The nanobody covers a patch of TsaE, a tRNA threonylcarbamoyladenosine biosynthesis protein from the Bacteroidota/Chlorobiota group, where β-strands and their loops lie beside a helical stretch carrying both aliphatic and acidic side chains. Structures and binding outcomes here are all computed, with no measured affinity behind them.

Target sequence: MTTKKIFHSHSEEETISIAHNFCNDLSIGDIVALVGELGSGKTLFIRGVCSYFKVDELVTSPTFTIMNQYTGYYKDNEFNIIHIDLYRIKNLQELIDLGFIEILSAPNSIIFIEWAEKAESLIPKPHYRIEFQNVEGDENQRIIIIEQIV

Starting nanobody: QVQLVESGGGLVQAGGSLRLSCAASGRTSSLLLMGWFRQAPGKEREFVAAIILIIGKTYYADSVKGRFTISRDNAKNTVYLQMNSLKPEDTAVYYCAAVYIIIWDIADPENYDYWGQGTQVTVSS

Computed backbone of the complex, before any changes:
């Protein structure tokens, strides 16, 4: 099934709720590419994912760094949530030299990539793509578009 | 908090070998990057080697590539530096460093949050 799902969020709480429902579709090994402007809700969505998986660490955007790792819990099993932010990437070779390709197949992990459009050619298929759009005239509303790229 | 304890330093003749260990304790489950730096008298602290713990990918300074090997034992929260073909120029205090995040310049000591107290390596001619 290759459906595009479109959600309208009117609050931070609603964005977190959308993230919680999305987590029902996730499995170890999944890659989630997040795209959208600064402040569009990408990191808040990831906080929602982290709360669903009972992450205890403070979840912040790694905008000035490349990567954070958190420990998630599901049905008494630990796994890694790898949170990558490509905002500051200057070229793909620099990213490859840091082991980005290897990280995408890290064991026992689910991977979330902010600003993923900067490295789209390096992200294997299938993966999820989540697009965040601001709504002109309503700073609290977001459009969240979720699809599988196959 | 993470505590790092180095061991394995000492005096060795040129051409010899030493193996350094760095044991991490405290909150270690989310540590992402560990590495080794060294500082000779009168010089700045310089990058030697690093490893991304979850995937085992390694990085080396050009001056040690081919002679030094960094490795990990994640079950023991320990990182090793095997130093072969040692030269007098390798004489320094060797520091273990760790961080929970990866930033773009893994060779910059300012990007590591946790440090050991260091272990002396002396290579005689």
């Amino acid at each position: 099934m290759t459906t595009k799902k479109i959600f309208h969020s009117h609050s931070e709480e609603e964005t977190i709720s959308i993230a919680h429902n999305f987590c029902n579709d996730l499995s170890i090994g999944d890659i989630v590419a997040l795209v959208g402007e600064l402040g569009s809700g990408k990191t808040l969505f990831i906080r929602g994912v982290c709360s669903y998986f009972k992450v205890d660490e403070l979840v912040t955007s790694p905008t000035f760094t490349i990567m954070n790792q958190y420990t998630g819990y599901y049905k008494d099993n630990e796994f890694n949530i790898i949170h990558i932010d490509l905002y500051r990437i200057k070229n793909l070779q620099e990213l490859i030299d840091l082991g980005f390709i290897e990280i995408l197949s890290a064991p026992n992990s689910i991977i979330f990539i902010e600003w993923a459009e900067k490295a789209e050619s390096l992200i294997p298929k299938p993966h999820y793509r989540i697009e965040f759009q601001n709504v002109e005239g309503d700073e609290n509303q977001r459009i969240i578009i979720i699809e599988q790229i196959v | 908090q993470v505590q790092l304890v180095e061991s394995g330093g000492g005096l060795v003749q040129a051409g010899g070998s030493l193996r350094l260990s760095c044991a991490a304790s405290g909150r270690t489950s989310s540590l992402l990057l560990m590495g080794w730096f060294r500082q000779a008298p009168g010089k700045e602290r310089e990058f030697v080697a690093a490893i991304i713990l979850i995937i085992g990918k390694t990085y080396y300074a050009d001056s040690v590539k081919g002679r030094f090997t960094i490795s990990r034992d994640n079950a023991k929260n320990t990182v090793y530096l095997q130093m072969n073909s040692l030269k007098p120029e390798d004489t320094a205090v060797y520091y273990c460093a760790a961080v929970y995040i990866i930033i773009w310049d893994i060779a910059d000591p300012e990007n590591y949050d946790y440090w050991g107290q260091g272990t002396q390596v002396t290579v005689s001619s």

Residues are numbered sequentially along each chain, not by an antibody scheme. Each design is compared with the parent, the best sequence up to that point.

If Ile55Thr is made in CDR2, the binder is predicted to bind the target far worse. In the parent, Ile55 rests against target Glu102, Ile103 and Ala106, while the threonine variant has no reliable bound pose. Threonine keeps the branched shape but is smaller and carries a hydroxyl, which probably suits this largely nonpolar contact poorly. The parent stays.

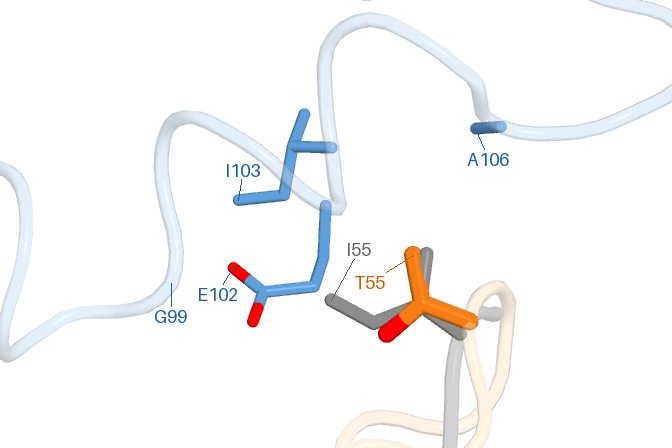
Ile55Thr near target Glu102, Ile103 and Ala106, with the old side chain in gray, the new in orange and target residues in blue. In every panel, a dashed line is a polar contact in that particular model; the text follows the consensus of the predictions, so the two can differ.

The Ile54Thr variant has a far lower predicted affinity than the parent and is dropped. Binder Ile54, also in CDR2, lies against target Asn80 and Ala106. With threonine the complex cannot be modelled with confidence, so there are no new contacts to inspect. Loss of nonpolar surface is a plausible cause here too.

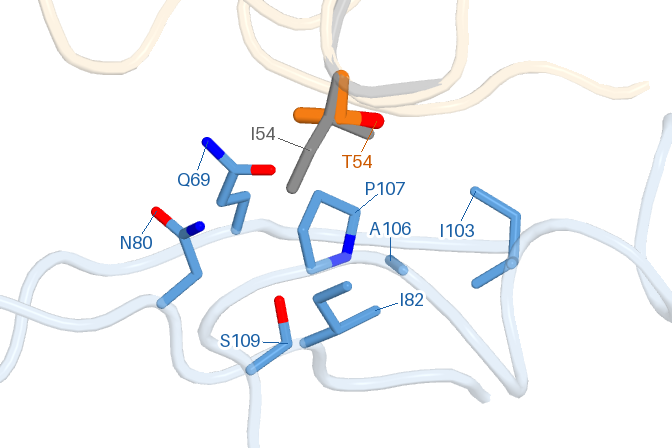
Ile54Thr laid onto the parent's pose, near target Asn80, Ala106 and Pro107.

Judged against the parent, the variant combining Ser30Met in CDR1 and Lys57Val in CDR2 has a far looser predicted hold. Binder Ser30 hydrogen-bonds to target Glu57 and Thr71, while binder Lys57 runs along target Leu98 and Gly99 and forms a salt bridge with Glu102. Neither new side chain can supply those polar interactions, and no dependable pose emerges. The blame cannot be divided between the replacements, and both are discarded.

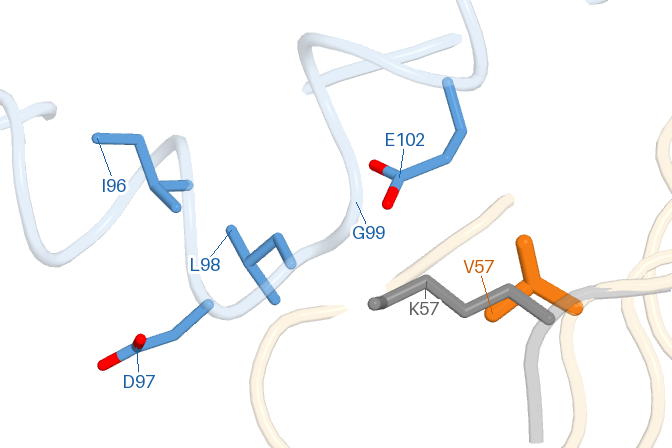
Lys57Val beside target Leu98, Gly99 and Glu102.

Following Ser30Leu alone, predicted binding is reduced. Leucine leans against target Glu57 but cannot make the serine's hydrogen bonds to Glu57 and Thr71. CDR3 is affected as well: binder Ile101 loses touch with target Asn68, and binder Ile102 loses its backbone hydrogen bond to target Ile66. A small hydroxyl appears to suit this polar spot better than a bulky hydrocarbon, and serine stays.

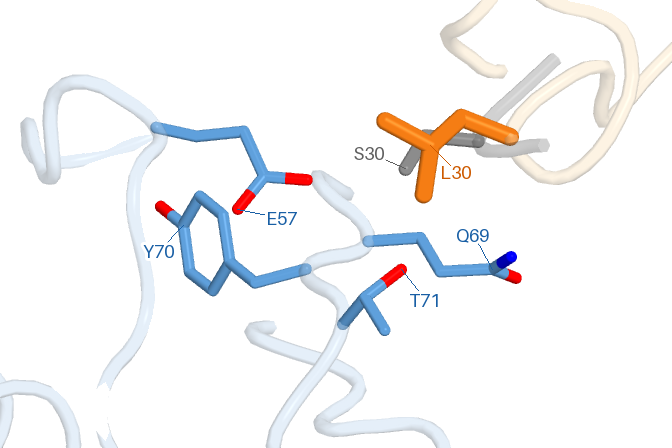
Ser30Leu beside target Glu57, Gln69 and Thr71.

Ile55Ser makes predicted binding far weaker and is rejected. Serine has little carbon to offer target Glu102, Ile103 and Ala106 in place of the isoleucine, and the model finds no convincing placement for the binder. Together with the threonine result, this suggests that position 55 needs hydrophobic bulk.

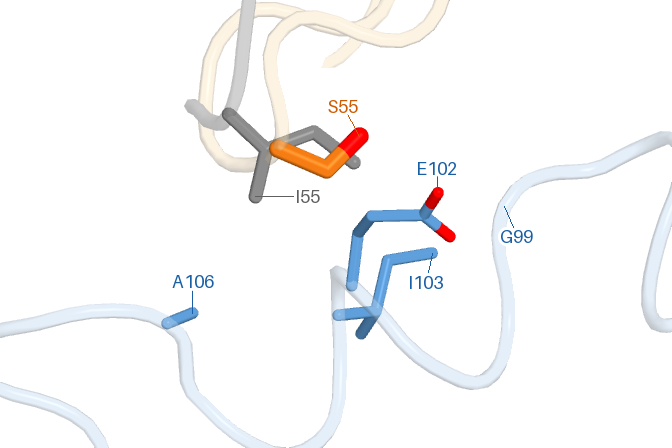
Ile55Ser near target Glu102, Ile103 and Ala106.

If Lys57Trp is made, the binder is expected to bind about equally well. The salt bridge to target Glu102 and the contact with Leu98 disappear, but the indole lies against Gly99 and Glu102. The charge is therefore apparently dispensable when a broad ring can cover that surface. With no clear gain, the parent keeps lysine.

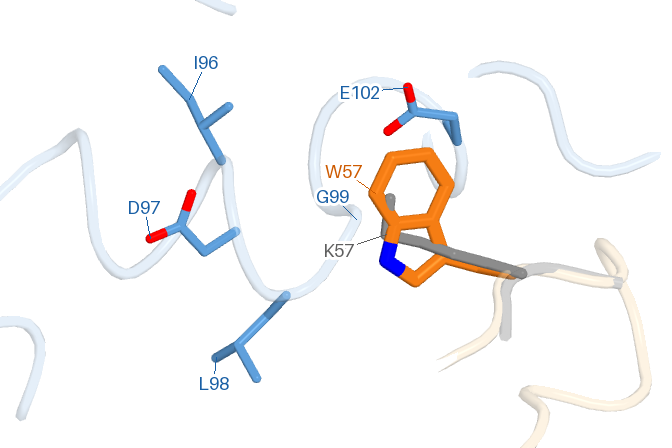
Lys57Trp beside target Leu98, Gly99 and Glu102.

The Leu32Met variant, changed in CDR1, has a higher predicted affinity than the parent. Leucine touches target Met67 and Gln69, whereas methionine settles against Asn68 and Gln69. An unbranched, flexible side chain may follow the strand's surface more easily, although this small shift in contacts does not establish the cause. The design becomes the new parent.

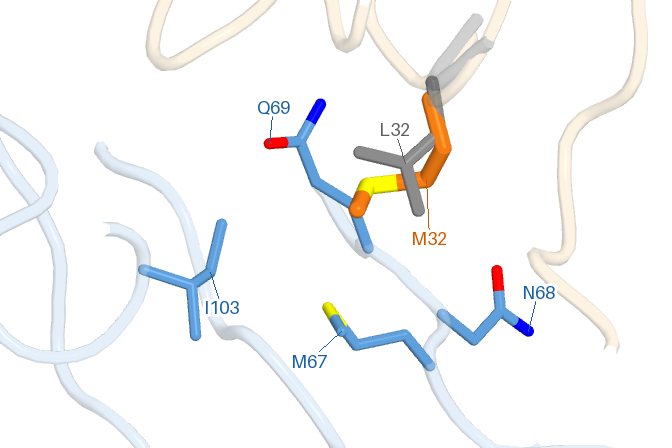
Leu32Met against target Met67, Asn68 and Gln69.

Judged against this parent, the Lys57Ile variant's predicted hold is far looser. Lysine here lines target Leu98, Gly99 and Glu102 and pairs with the Glu102 carboxylate; isoleucine yields no trustworthy pose. Since tryptophan is tolerated, lost charge alone is an unlikely explanation. A short, β-branched residue may offer neither the salt bridge nor the reach that could substitute for it, which would also fit the design containing valine. Lysine remains.

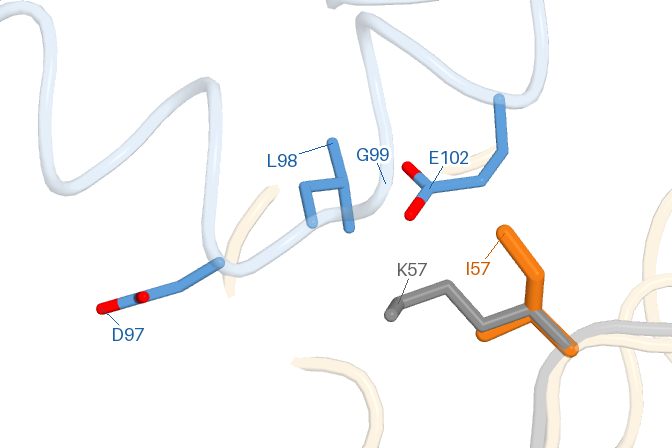
Lys57Ile beside target Leu98, Gly99 and Glu102.

Following Ile102Tyr in CDR3, predicted binding is greatly reduced. Binder Ile102 makes backbone-to-backbone hydrogen bonds with target Ile66 and Met67, and its side chain nestles among Ile66, Met67 and Leu98. Tyrosine still touches Met67 and Leu98 and adds a hydrogen bond to the Leu98 backbone, but the pairing with the strand is gone. The ring probably needs too much room for the main chains to stay together. Isoleucine is kept.

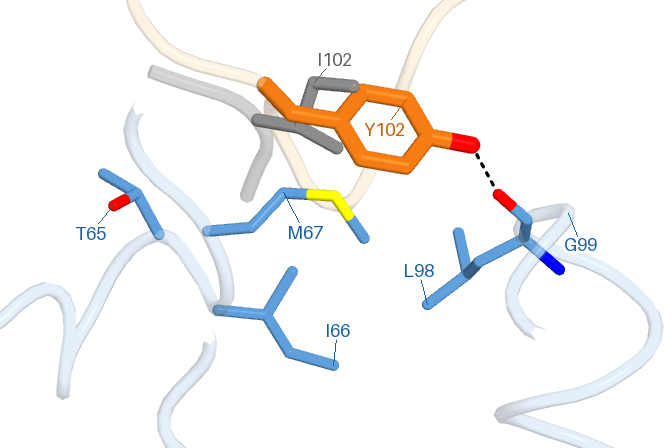
Ile102Tyr among target Ile66, Met67 and Leu98.

Ile101Gly, also in CDR3, makes predicted binding stronger. Isoleucine sits against target Thr65 and Asn68, while glycine only grazes Thr65, Met67 and Asn68. Elsewhere, binder Ser30 trades its hydrogen bond to target Thr71 for one to the Gln69 backbone, and binder Tyr59 gains one to the Asp97 backbone. Removing the side chain may relieve crowding or free the loop's backbone, letting the binder seat itself better. Gly101 joins Met32 in the parent.

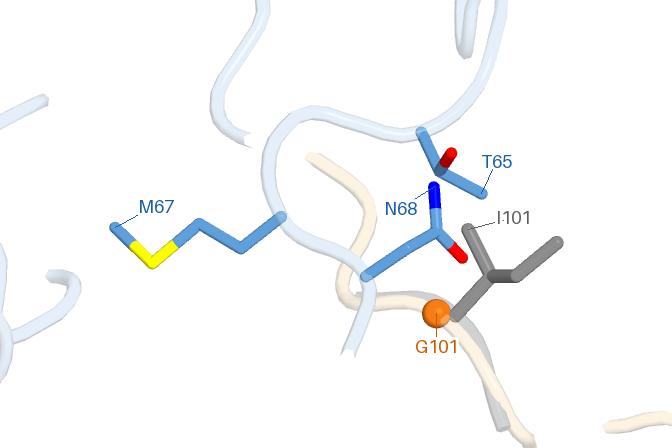
Ile101Gly beside target Thr65, Met67 and Asn68.

If Ser29Thr is made in CDR1, the binder is predicted to bind about as well as before. Either residue hydrogen-bonds to target Gln69 through its own backbone, so the extra methyl group plausibly matters little. Binder Ile54 picks up a contact with target Pro107, without clear benefit. The parent is unchanged.

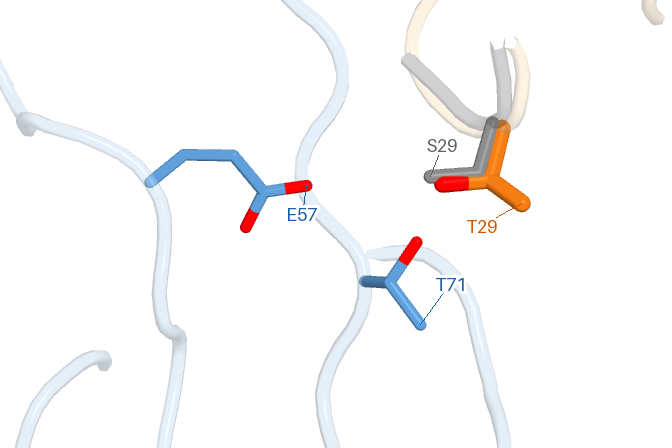
Ser29Thr near target Glu57 and Thr71.

The Trp104His variant, changed in CDR3, has a predicted affinity similar to the parent's. Tryptophan spreads over target Ile66, Ile89, Glu94, Leu95 and Leu98. Histidine keeps only Glu94, to which it hydrogen-bonds, while binder Ile106 comes into contact with target Leu98. These gains may offset the lost hydrophobic coverage, suggesting that the large ring is not essential. Histidine is not carried forward.

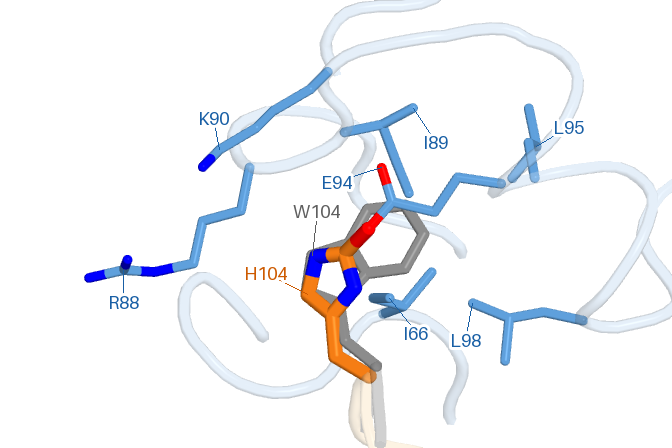
Trp104His near target Ile66, Ile89, Glu94, Leu95 and Leu98.

Judged against the parent, the variant with Tyr59His in CDR2 and Trp104Leu in CDR3 has a firmer predicted hold. Binder Tyr59 hydrogen-bonds to the backbone of target Asp97 and Leu98; histidine keeps the Leu98 bond and also rests on that residue. Leu104 retains target Ile66, Glu94 and Leu98, giving up Ile89 and Leu95. Binder Ile52 and Ile106 now meet target Leu98 too, and binder Ile54 reaches Pro107. The smaller side chains may let the loops close around Leu98, but neither replacement can be credited separately. Both enter the parent.

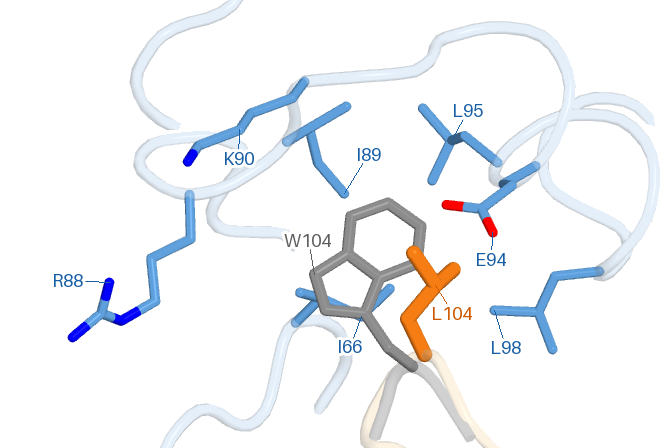
Trp104Leu near target Ile66, Glu94 and Leu98.

Following Ile102Ala, predicted binding is reduced. Alanine keeps the contact and backbone hydrogen bond with target Met67, but loses the bond to Ile66 and cannot reach Leu98. Binder Ile54, Tyr100 and Ile106 also part from target Pro107, Val59 and Leu98, respectively. A new backbone bond from binder Ile103 to target Thr65 and a contact between binder Leu104 and target Ile89 do not compensate. With tyrosine apparently too large and alanine too small, the position seems to need a medium-sized side chain, and isoleucine stays.

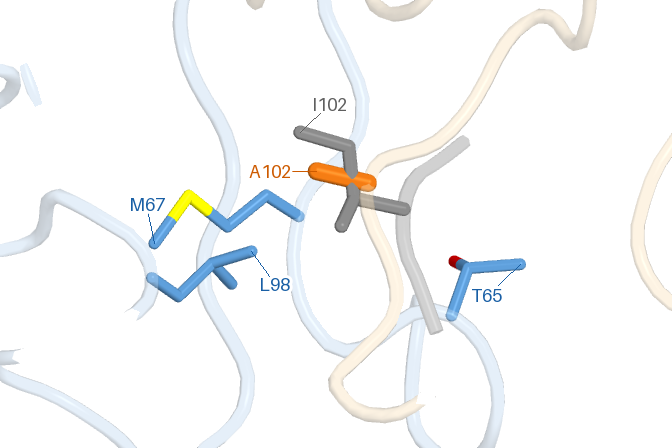
Ile102Ala beside target Thr65, Met67 and Leu98.

Leu31Ile in CDR1 makes predicted binding essentially no different. Leucine only brushes target Gln69, and isoleucine has no persistent contact with the target. Moving a branch on such a peripheral side chain probably changes little at the interface. The parent keeps leucine.

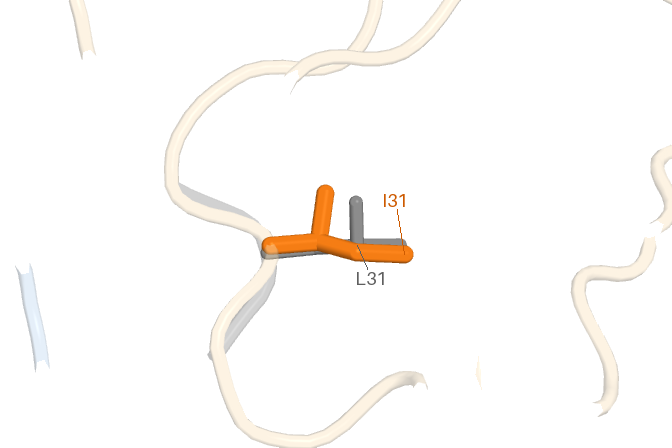
Leu31Ile, with no target residue close enough to be drawn.

If Gly101Gln is made, the binder is predicted to bind worse. Glycine skims target Ser61, Thr65, Met67 and Asn68, whereas glutamine presses against Thr65 and Asn68 and hydrogen-bonds to Thr65. However, binder Ser30 loses its bond to the target Gln69 backbone, and binder Tyr100 leaves Val59. As with isoleucine, a side chain here seems to make local contacts at the expense of the wider fit. Glycine is retained.

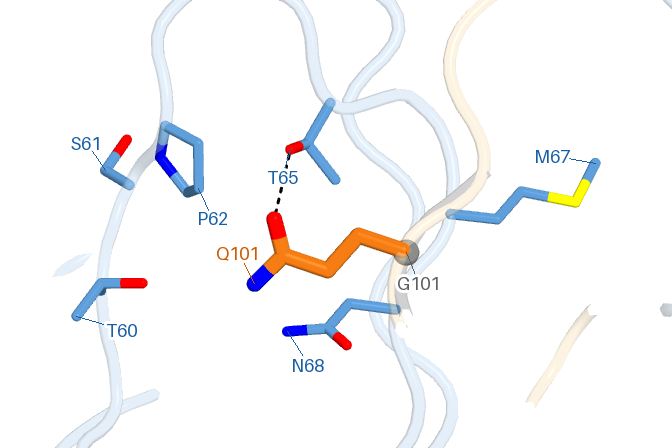
Gly101Gln near target Ser61, Thr65, Met67 and Asn68.

The Ser29Gly variant has a predicted affinity close to the parent's. The serine's backbone hydrogen bond to target Gln69 is lost, and glycine makes only glancing contact with Gln69 and Thr71. Given that threonine is also neutral, neither the side chain nor that bond appears to contribute much. Serine stays.

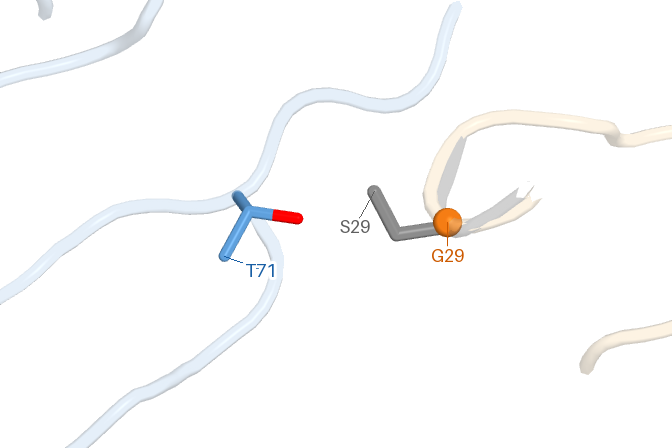
Ser29Gly near target Thr71.

The best design overall carries Leu32Met, Tyr59His, Ile101Gly and Trp104Leu. It is predicted to bind far better than the starting nanobody, and its interface is modelled with confidence.

Final nanobody: QVQLVESGGGLVQAGGSLRLSCAASGRTSSLMLMGWFRQAPGKEREFVAAIILIIGKTHYADSVKGRFTISRDNAKNTVYLQMNSLKPEDTAVYYCAAVYGIILDIADPENYDYWGQGTQVTVSS

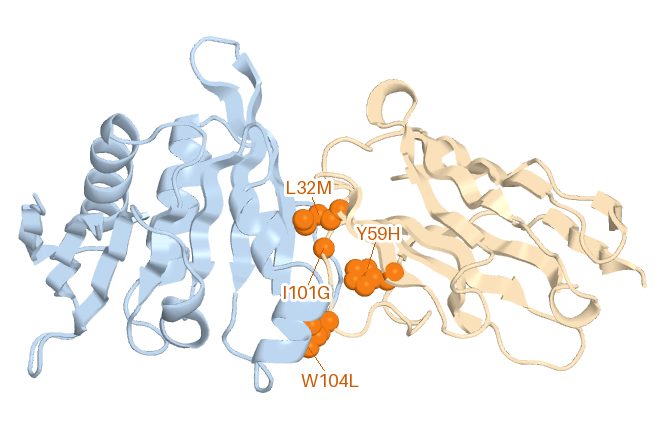
The whole final complex, with the target in pale blue, the binder in pale orange and side chains that differ from the start as orange spheres.

The predictions favor a binder that pairs with the target's strand at Ile66 and Met67 and gathers nonpolar side chains around target Leu98. In CDR3, this means a medium-sized aliphatic residue, isoleucine, at binder position 102, with glycine beside it at 101. Leu104 and His59, favored as a pair, join Ile52 and Ile106 around target Leu98.

In CDR2, the models favor isoleucine at 54, against target Asn80, Ala106 and Pro107, and at 55, against Glu102, Ile103 and Ala106. Position 57 appears to need reach toward target Gly99 and Glu102, from either a salt-bridging lysine or a broad tryptophan. In CDR1, a small hydrogen-bonding serine at 30 and a flexible methionine at 32 suit the region around target Gln69, while 29 and 31 tolerate the modest changes tried.

The predictions argue against small polar residues at binder positions 54 and 55, short β-branched ones at 57, hydrophobic bulk at 30, sizable side chains at 101, and residues much larger or smaller than isoleucine at 102. They also disfavor gaining a local hydrogen bond at the cost of the backbone pairing or the fit of neighboring loops.